# Editing a nanobody against a RelE/StbE toxin

A tryptophan projects from a strand into a binding site otherwise built from helices. It belongs to the target, a RelE/StbE family mRNA interferase toxin from a type II toxin-antitoxin system of Rudanella. All structures and binding effects here are model predictions, and experiments might show something different.

Target sequence: MQYTIAWTENARDEIRAILDYMLDHWEDGVTNRLADEIQKVADQLSAFPYLGIQHERYSSLRLIRVKPYYRLLYTVVEEKKEVLILNVLDTRQQ

Starting nanobody: QVQLQESGGGLVQAGGSLRLSCAASGSISSYNAVGWYRQAPGKQREFVAISIIFYKKYAGSVKGRFTISRDNAKNTVYLQMNSLEPEDTAVYYCNVYKDGVNYWGQGTQVTVSA

The two are predicted to dock like this:
């Protein structure tokens, strides 16, 4: 059973800001690799929605790493068979 | 594993419009980086547009005139080119980045006459 992957408006804005910064400061290859890593994680979550580690405070939220130093904060909406991405977090700021 | 075929090129007068299409033989997801590049005779291939997830970027020379888009159900990437100028004359190449590999099409010729 595959789950669909959805992104909140906030998470979309966060990923846009990250990509915009990377393209201004780095080679195009860096942004392509990040997109590839996000694809890999999205595929994993589509097949295994509970793969991420439960959040310490909020048991309905989960975290999964995206190389090189990001995490996706997400929740699973079982009624819709949907993984909802809430935030893109920079692990260097934790 | 991805084969790309561009179409929609041709001869057009300055100020005209064209829409390029790039059909992919394999699945392209919204997460795969897709883009357009161009090469004029005797020049190096140059960046035109890229679409990565929810983000798009354009070369300064085409910003405001060209729009990249995609229809994932049709495995097709598009480039809408408006207000064409003779300087836009080139072979246009579609690019898809998937699983660590850049895939390229064979190109389609766009010629803009004065």
């Amino acid at each position: 059973m595959q789950y669909t992957i959805a992104w909140t408006e906030n998470a979309r804005d966060e990923i846009r800001a990250i990509l915009d910064y990377m393209l201004d400061h780095w080679e195009d290859g860096v942004t392509n690799r990040l997109a590839d890593e996000i694809q890999k994680v999205a595929d994993q979550l589509s097949a295994f929605p509970y793969l991420g580690i439960q959040h310490e405070r909020y048991s309905s939220l989960r975290l999964i790493r995206v190389k090189p130093y990001y995490r996706l904060l997400y929740t699973v909406v079982e009624e819709k068979k949907e993984v909802l991405i809430l935030n893109v977090l920079d692990t260097r700021q934790q | 594993q991805v084969q790309l075929q561009e179409s929609g090129g041709g001869l057009v007068q300055a100020g005209g419009s064209l829409r390029l299409s790039c059909a992919a033989s394999g699945s392209i997801s919204s997460y795969n980086a897709v883009g357009w590049y161009r090469q004029a005779p005797g020049k190096q291939r140059e960046f035109v547009a890229i679409s990565i997830i929810f983000y798009k970027k354009y070369a300064g020379s085409v910003k405001g005139r060209f729009t990249i888009s995609r229809d994932n159900a049709k495995n097709t990437v598009y480039l809408q080119m408006n207000s064409l100028e003779p300087e836009d004359t080139a072979v246009y190449y579609c690019n898809v980045y998937k699983d660590g590999v850049n895939y390229w099409g064979q190109g389609t010729q766009v010629t803009v006459s004065a």

Numbering runs sequentially along each chain, without an antibody numbering scheme. Every edit is in the nanobody, and each step is compared with the running best, initially the starting design.

## F54H

Problem: What happens when F54H puts histidine into CDR2?

Solution: The design is predicted to bind much worse, and the edit is dropped. The phenylalanine lies against the target's W7, R12, I15 and R16, with a backbone hydrogen bond to R16. With histidine, the complex cannot be placed reliably. A smaller, more polar ring probably suits this patch of tryptophan, isoleucine and arginine stems poorly.

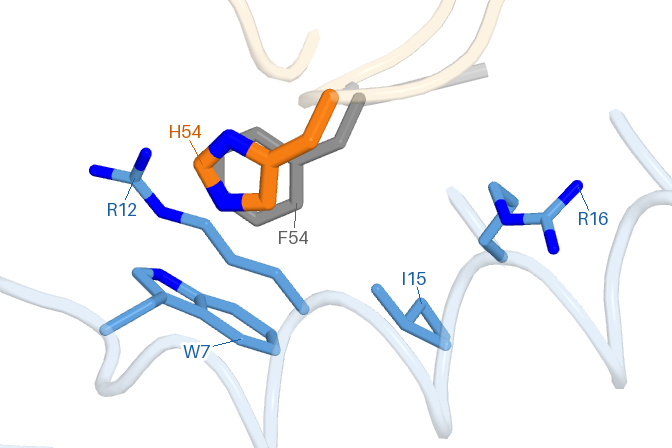
F54H beside target W7, R12, I15 and R16, with the old side chain gray, the new one orange and target residues blue. The close-ups each come from a single predicted structure, whose polar contacts are dashed; some don't hold up in repeat predictions, and the text doesn't count them.

## Y31L and Y55L

Problem: Can leucines replace tyrosines in CDR1 and CDR2, through Y31L and Y55L?

Solution: The pair underperforms badly in silico and is discarded. Binder Y31 hydrogen-bonds to target W7 and rests on I38, Q39 and A42. Binder Y55 covers target R16, L19, D20 and L23 and hydrogen-bonds to D20. Leucine offers neither ring nor hydroxyl, but no dependable pose emerges, and the two effects cannot be separated.

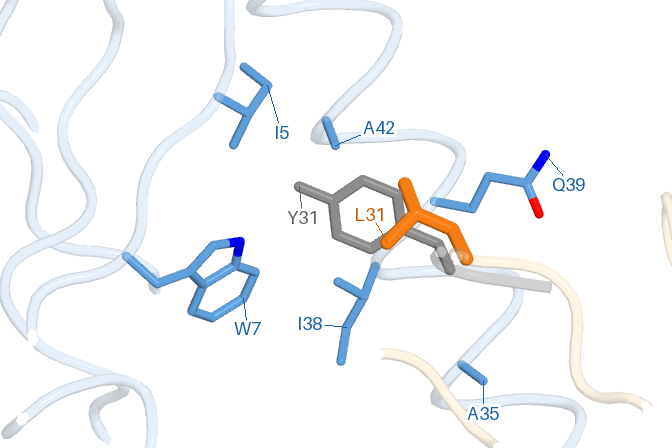
Y31L near target W7, I38, Q39 and A42.

## K98R

Problem: Does K98R, exchanging positive side chains in CDR3, matter?

Solution: It is predicted to bind better and becomes the running best. The lysine has no consistent partner, while arginine just grazes target D36. Elsewhere, binder I52 gains contact with target T31 and A35, and binder I53 with L19. The benefit may come from this closer seating of CDR2, since the arginine's own contact explains little.

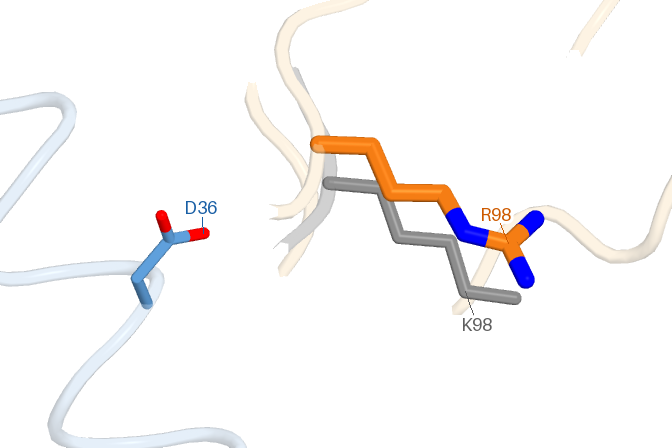
K98R beside target D36.

## Y97M

Problem: How does Y97M, a flexible chain in place of a CDR3 ring, fare?

Solution: It underperforms in silico, so tyrosine stays. Y97 lies against target N32 and D36, whereas methionine reaches only N32. The newly gained contacts of binder I52 and I53 also disappear, suggesting that the broad ring helps steady the nanobody against the helix.

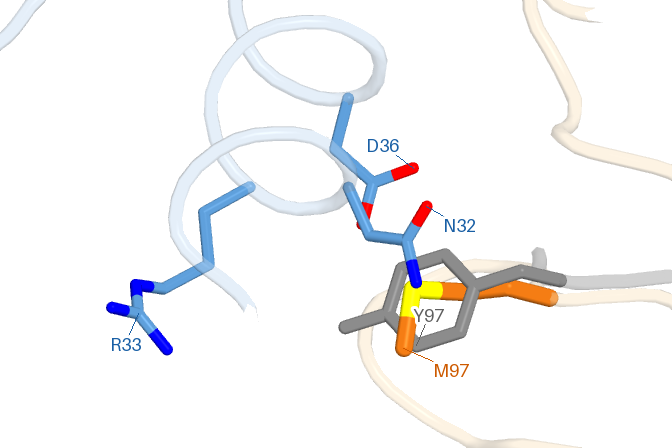
Y97M near target N32, R33 and D36.

## Y55T and D99Q

Problem: What follows from Y55T in CDR2 together with D99Q in CDR3?

Solution: Predicted binding is about unchanged, and neither edit is kept. Threonine retains only target L19 from the tyrosine's footprint, although binder I50 now meets L23. Glutamine preserves the backbone hydrogen bond to target D36 while removing a negative charge beside it. Reduced repulsion may offset lost packing, or both changes may matter little.

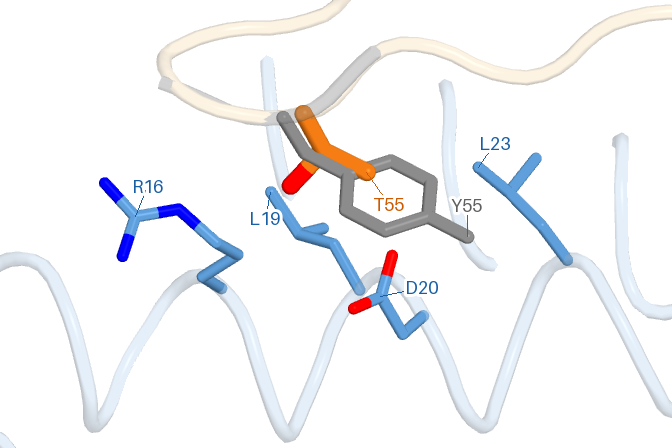
Y55T near target R16, L19, D20 and L23.

## Y31L and Y55L with R98 present

Problem: How do Y31L and Y55L behave in a nanobody carrying R98?

Solution: This version is predicted to bind far worse and is set aside. In the running best, binder Y31 both touches and hydrogen-bonds to target W7, and Y55 hydrogen-bonds to D20. With the leucines, the pose is again uncertain, so the arginine does not rescue the pair.

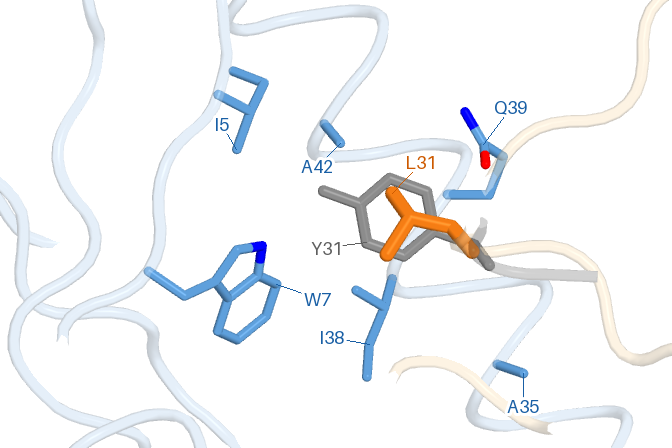
Y31L with target W7, A35, I38, Q39 and A42.

## Y31L and Y97D

Problem: What if Y31L is paired with Y97D in CDR3?

Solution: The design underperforms heavily in silico, and both edits are dropped. No trustworthy pose is found. Aspartate would put a negative charge where the tyrosine meets target N32 and D36, plausibly repelling the latter. Y31L recurs in these poor results, but it never appears alone.

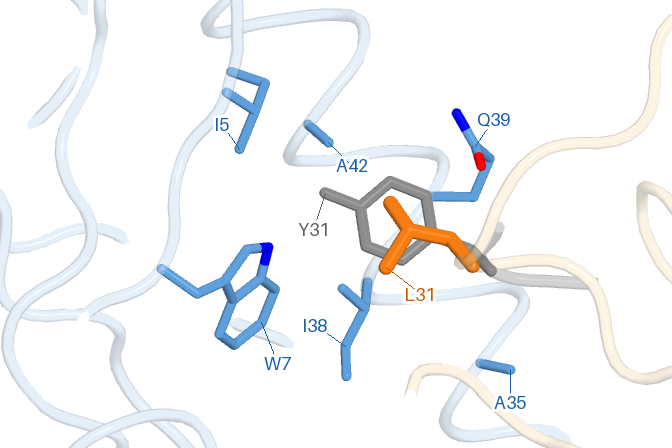
Y31L beside target W7, I38, Q39 and A42.

## Y31F and D99K

Problem: What comes of Y31F, removing a hydroxyl, with D99K, reversing a charge?

Solution: The combination is predicted to bind much worse and is not retained. Phenylalanine keeps the contacts with target W7, I38, Q39 and A42 but cannot hydrogen-bond to W7. Lysine only brushes target D36 despite their opposite charges, and the backbone hydrogen bond there is lost. Binder I52 also leaves target T31 and A35, and I53 leaves L19. Either edit could be responsible.

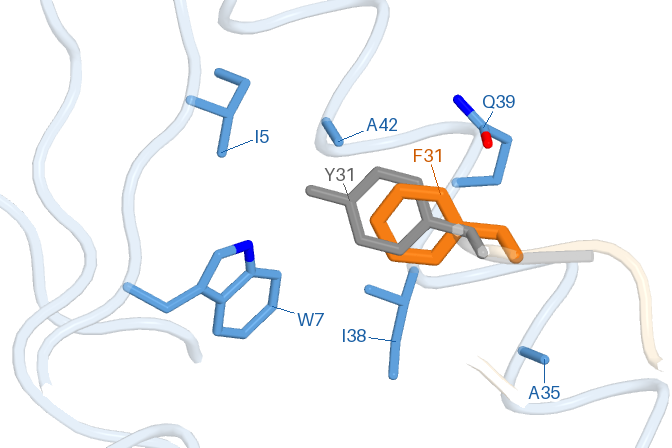
Y31F near target W7, I38, Q39 and A42.

## A33S and Y55L

Problem: How does A33S in CDR1 combine with Y55L?

Solution: The pair outperforms the running best in silico, and both edits carry forward. Serine turns a faint contact with target N32 into a hydrogen bond. Leucine covers less than tyrosine, touching target L19 and D20 without hydrogen bonding. Binder K57 gains a salt bridge to D20, and binder N32 a hydrogen bond to target Q39, while the backbone bonds from binder F54 and D99 lapse.

Neither edit can take sole credit. Still, leucine is tolerated at 55 here, making Y31L the likelier cause of the earlier double-leucine losses.

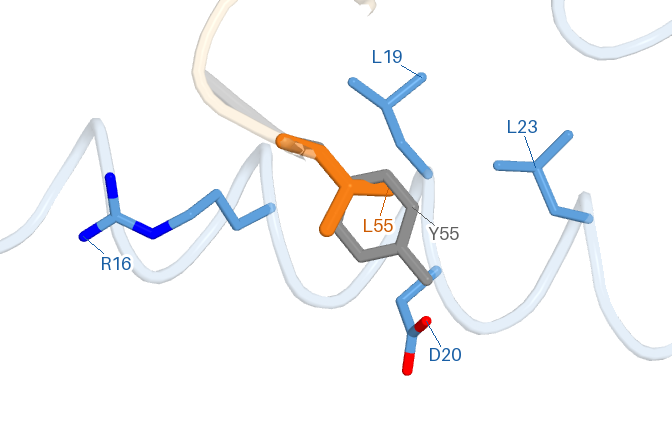
Y55L near target R16, L19, D20 and L23.

## I53F

Problem: What does I53F do by adding a ring to CDR2?

Solution: It is predicted to bind far worse, so isoleucine remains. I53 sits among target L19, A35 and I38. Phenylalanine reaches W7 but leaves A35, and hydrogen bonds from binder Y31 to W7 and from the G100 backbone to target D36 vanish. The rigid ring may be too bulky for this hydrophobic space between helices.

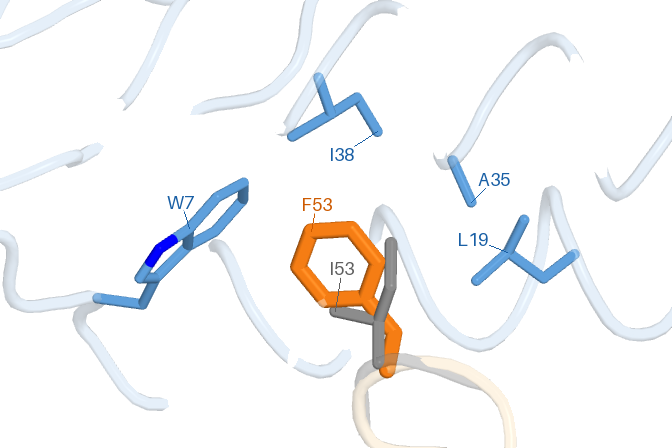
I53F among target W7, L19, A35 and I38.

## N32S

Problem: How does N32S, shortening a polar CDR1 side chain, turn out?

Solution: It underperforms in silico and is left behind. The binder's asparagine hydrogen-bonds to target Q39, whereas serine touches A35 and bonds to D36. Binder F54 regains its backbone bond to target R16, while G100 loses its own to D36. These exchanges do not clearly explain the decline.

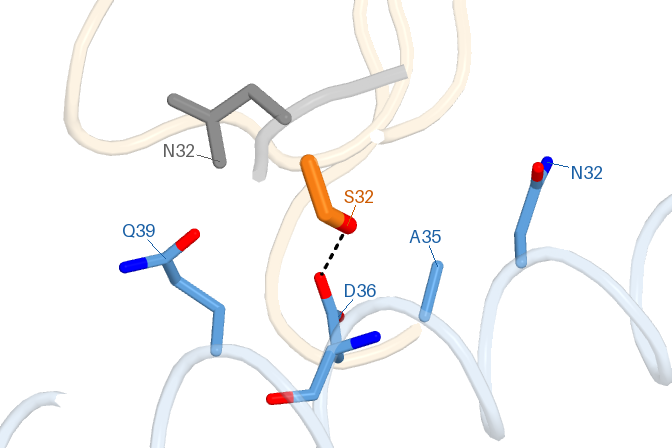
Binder N32S near target N32, A35, D36 and Q39.

## I53M

Problem: What is the effect of I53M, an unbranched chain in CDR2?

Solution: The design is predicted to bind better and becomes the running best. Methionine keeps target L19 and I38, gives up A35, and reaches W7 and I15. Its flexibility probably lets it fill space that phenylalanine fits poorly. The gain comes although binder Y31 and N32 lose their hydrogen bonds to target W7 and Q39, and binder Y97 leaves D36, so those interactions appear dispensable here.

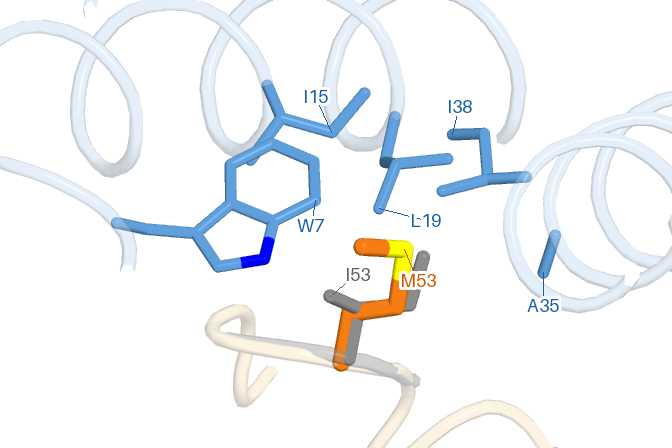
I53M among target W7, I15, L19, A35 and I38.

## R98K

Problem: What happens when R98K restores the original lysine?

Solution: The design performs about the same in silico, and arginine is kept. Neither residue touches the target consistently in this background, though binder S29 loses its hydrogen bond to target Q39. Arginine's earlier advantage seems to depend on the surrounding sequence.

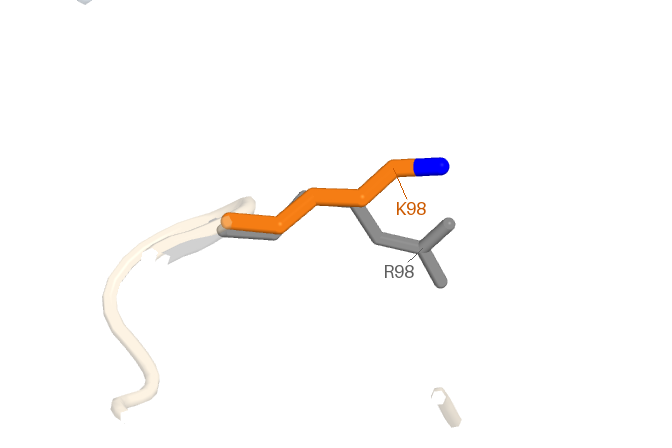
R98K, with no target residue close enough to be drawn.

## F54L

Problem: Can F54L substitute an aliphatic side chain for the CDR2 ring?

Solution: It is predicted to bind much worse and is dropped. Leucine still meets target R12 and R16 but loses W7 and I15. Together with the histidine result, this suggests that the position needs both the size and the nonpolar surface of phenylalanine.

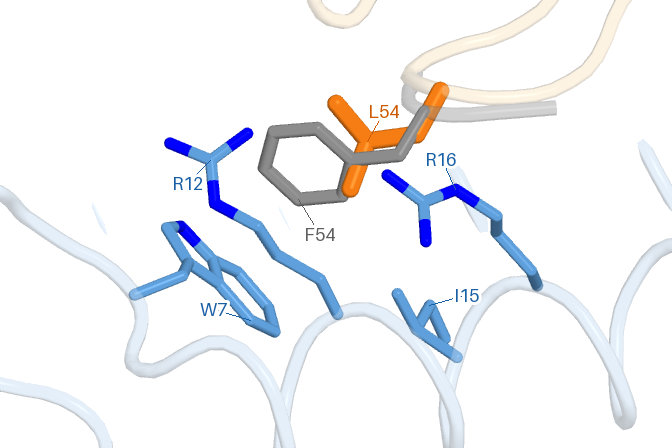
F54L beside target W7, R12, I15 and R16.

## G100L

Problem: Does G100L, adding a side chain to CDR3, make a difference?

Solution: Predicted binding holds roughly level, and glycine stays. Glycine skims target D36, while leucine skims R33. This charged edge probably offers leucine little hydrophobic surface to bury.

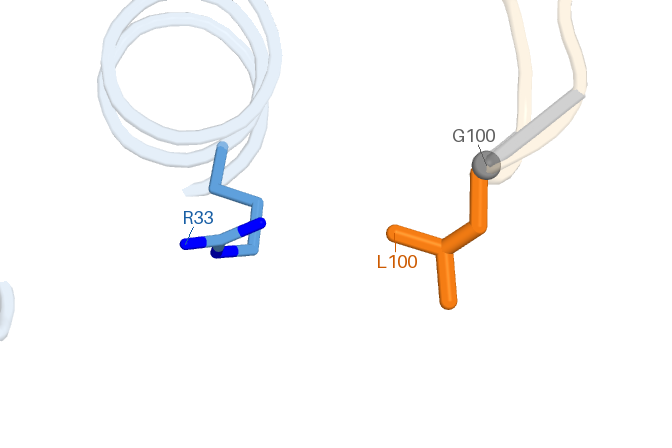
G100L near target R33.

## N32V and K56I

Problem: How do the hydrophobic edits N32V in CDR1 and K56I in CDR2 fare together?

Solution: They roughly match the running best in silico and are not adopted. Valine trades a marginal contact with target Q39 for A35 and D36, while neither residue at binder position 56 engages the target steadily. The binder's framework Y37 gains a hydrogen bond to target D28, I52 meets target N32, and F54 recovers its backbone bond to R16. Meanwhile, binder S29 loses target Q39, and Y31 loses I38 and Q39. Gains and losses may cancel.

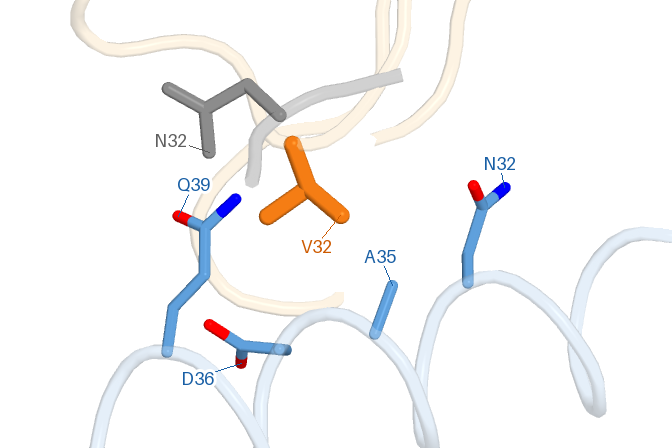
Binder N32V near target N32, A35, D36 and Q39.

## L55V and Y97Q

Problem: What results from L55V in CDR2 with Y97Q in CDR3?

Solution: The pair is predicted to bind far worse and is discarded. Valine keeps target L19 but exchanges D20 for R16, and glutamine adds a hydrogen bond to target N32. Binder N32 and D99 gain hydrogen bonds to target A35 and D36, both involving backbone, while S29 loses Q39 and Y31 loses I38 and Q39.

Similar CDR1 losses are tolerated in the previous step, so they are an incomplete explanation. Removing the Y97 ring is a plausible cause, given Y97M, but valine may contribute.

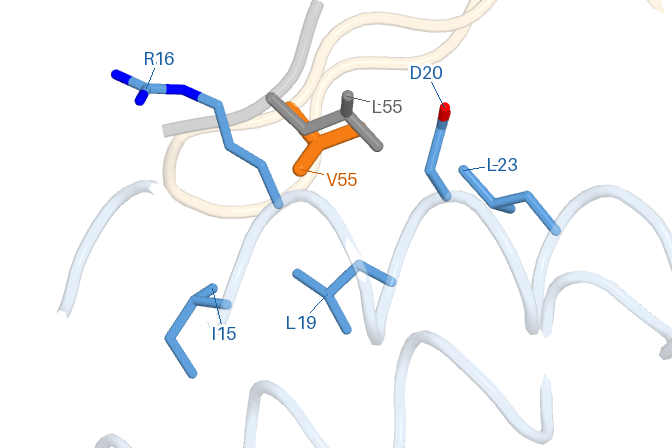
L55V near target I15, R16, L19, D20 and L23.

## The final design

The overall best carries A33S, I53M, Y55L and K98R. It is predicted to bind far better than the starting nanobody, with a confidently modelled interface.

Final nanobody: QVQLQESGGGLVQAGGSLRLSCAASGSISSYNSVGWYRQAPGKQREFVAISIMFLKKYAGSVKGRFTISRDNAKNTVYLQMNSLEPEDTAVYYCNVYRDGVNYWGQGTQVTVSA

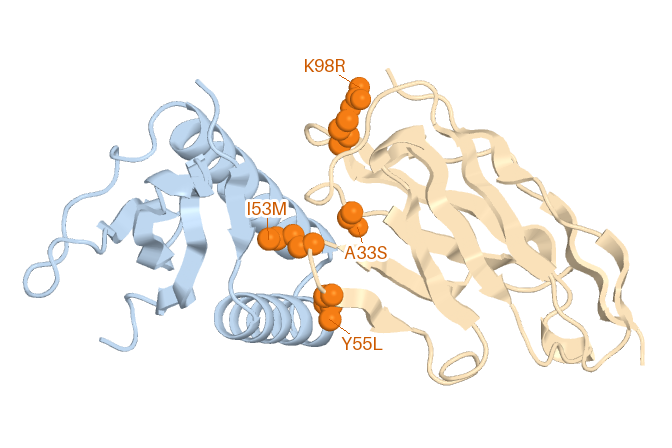
The final complex, with the target pale blue, the binder pale orange and side chains that differ from the start as orange spheres.

## What this target wants from a binder

The predictions favor a hydrophobic CDR2 core. Binder F54 covers target W7, R12, I15 and R16, while flexible M53 reaches W7, I15, L19 and I38. Binder I50 against target L23, and I52 against T31 and A35, extend this surface. Position 55 can be smaller than tyrosine, with leucine meeting target L19 and D20, and binder K57 supplies a positive charge for D20 and D24.

Around that core, the predictions favor keeping binder Y31 against target I38, Q39 and A42, and binder Y97 against target N32. The evidence for Y31 comes only from paired edits, as does the support for serine at binder position 33. Binder S29 adds a hydrogen bond to target Q39, while positions 56, 98 and 100 appear more permissive in the final background.

The modelled results argue against histidine or leucine at binder position 54, phenylalanine at 53, serine at 32, and removing the tyrosine at 31 or 97. Extra hydrogen bonds alone do not ensure better predicted binding, and a close fit around the target's tryptophan appears to matter more.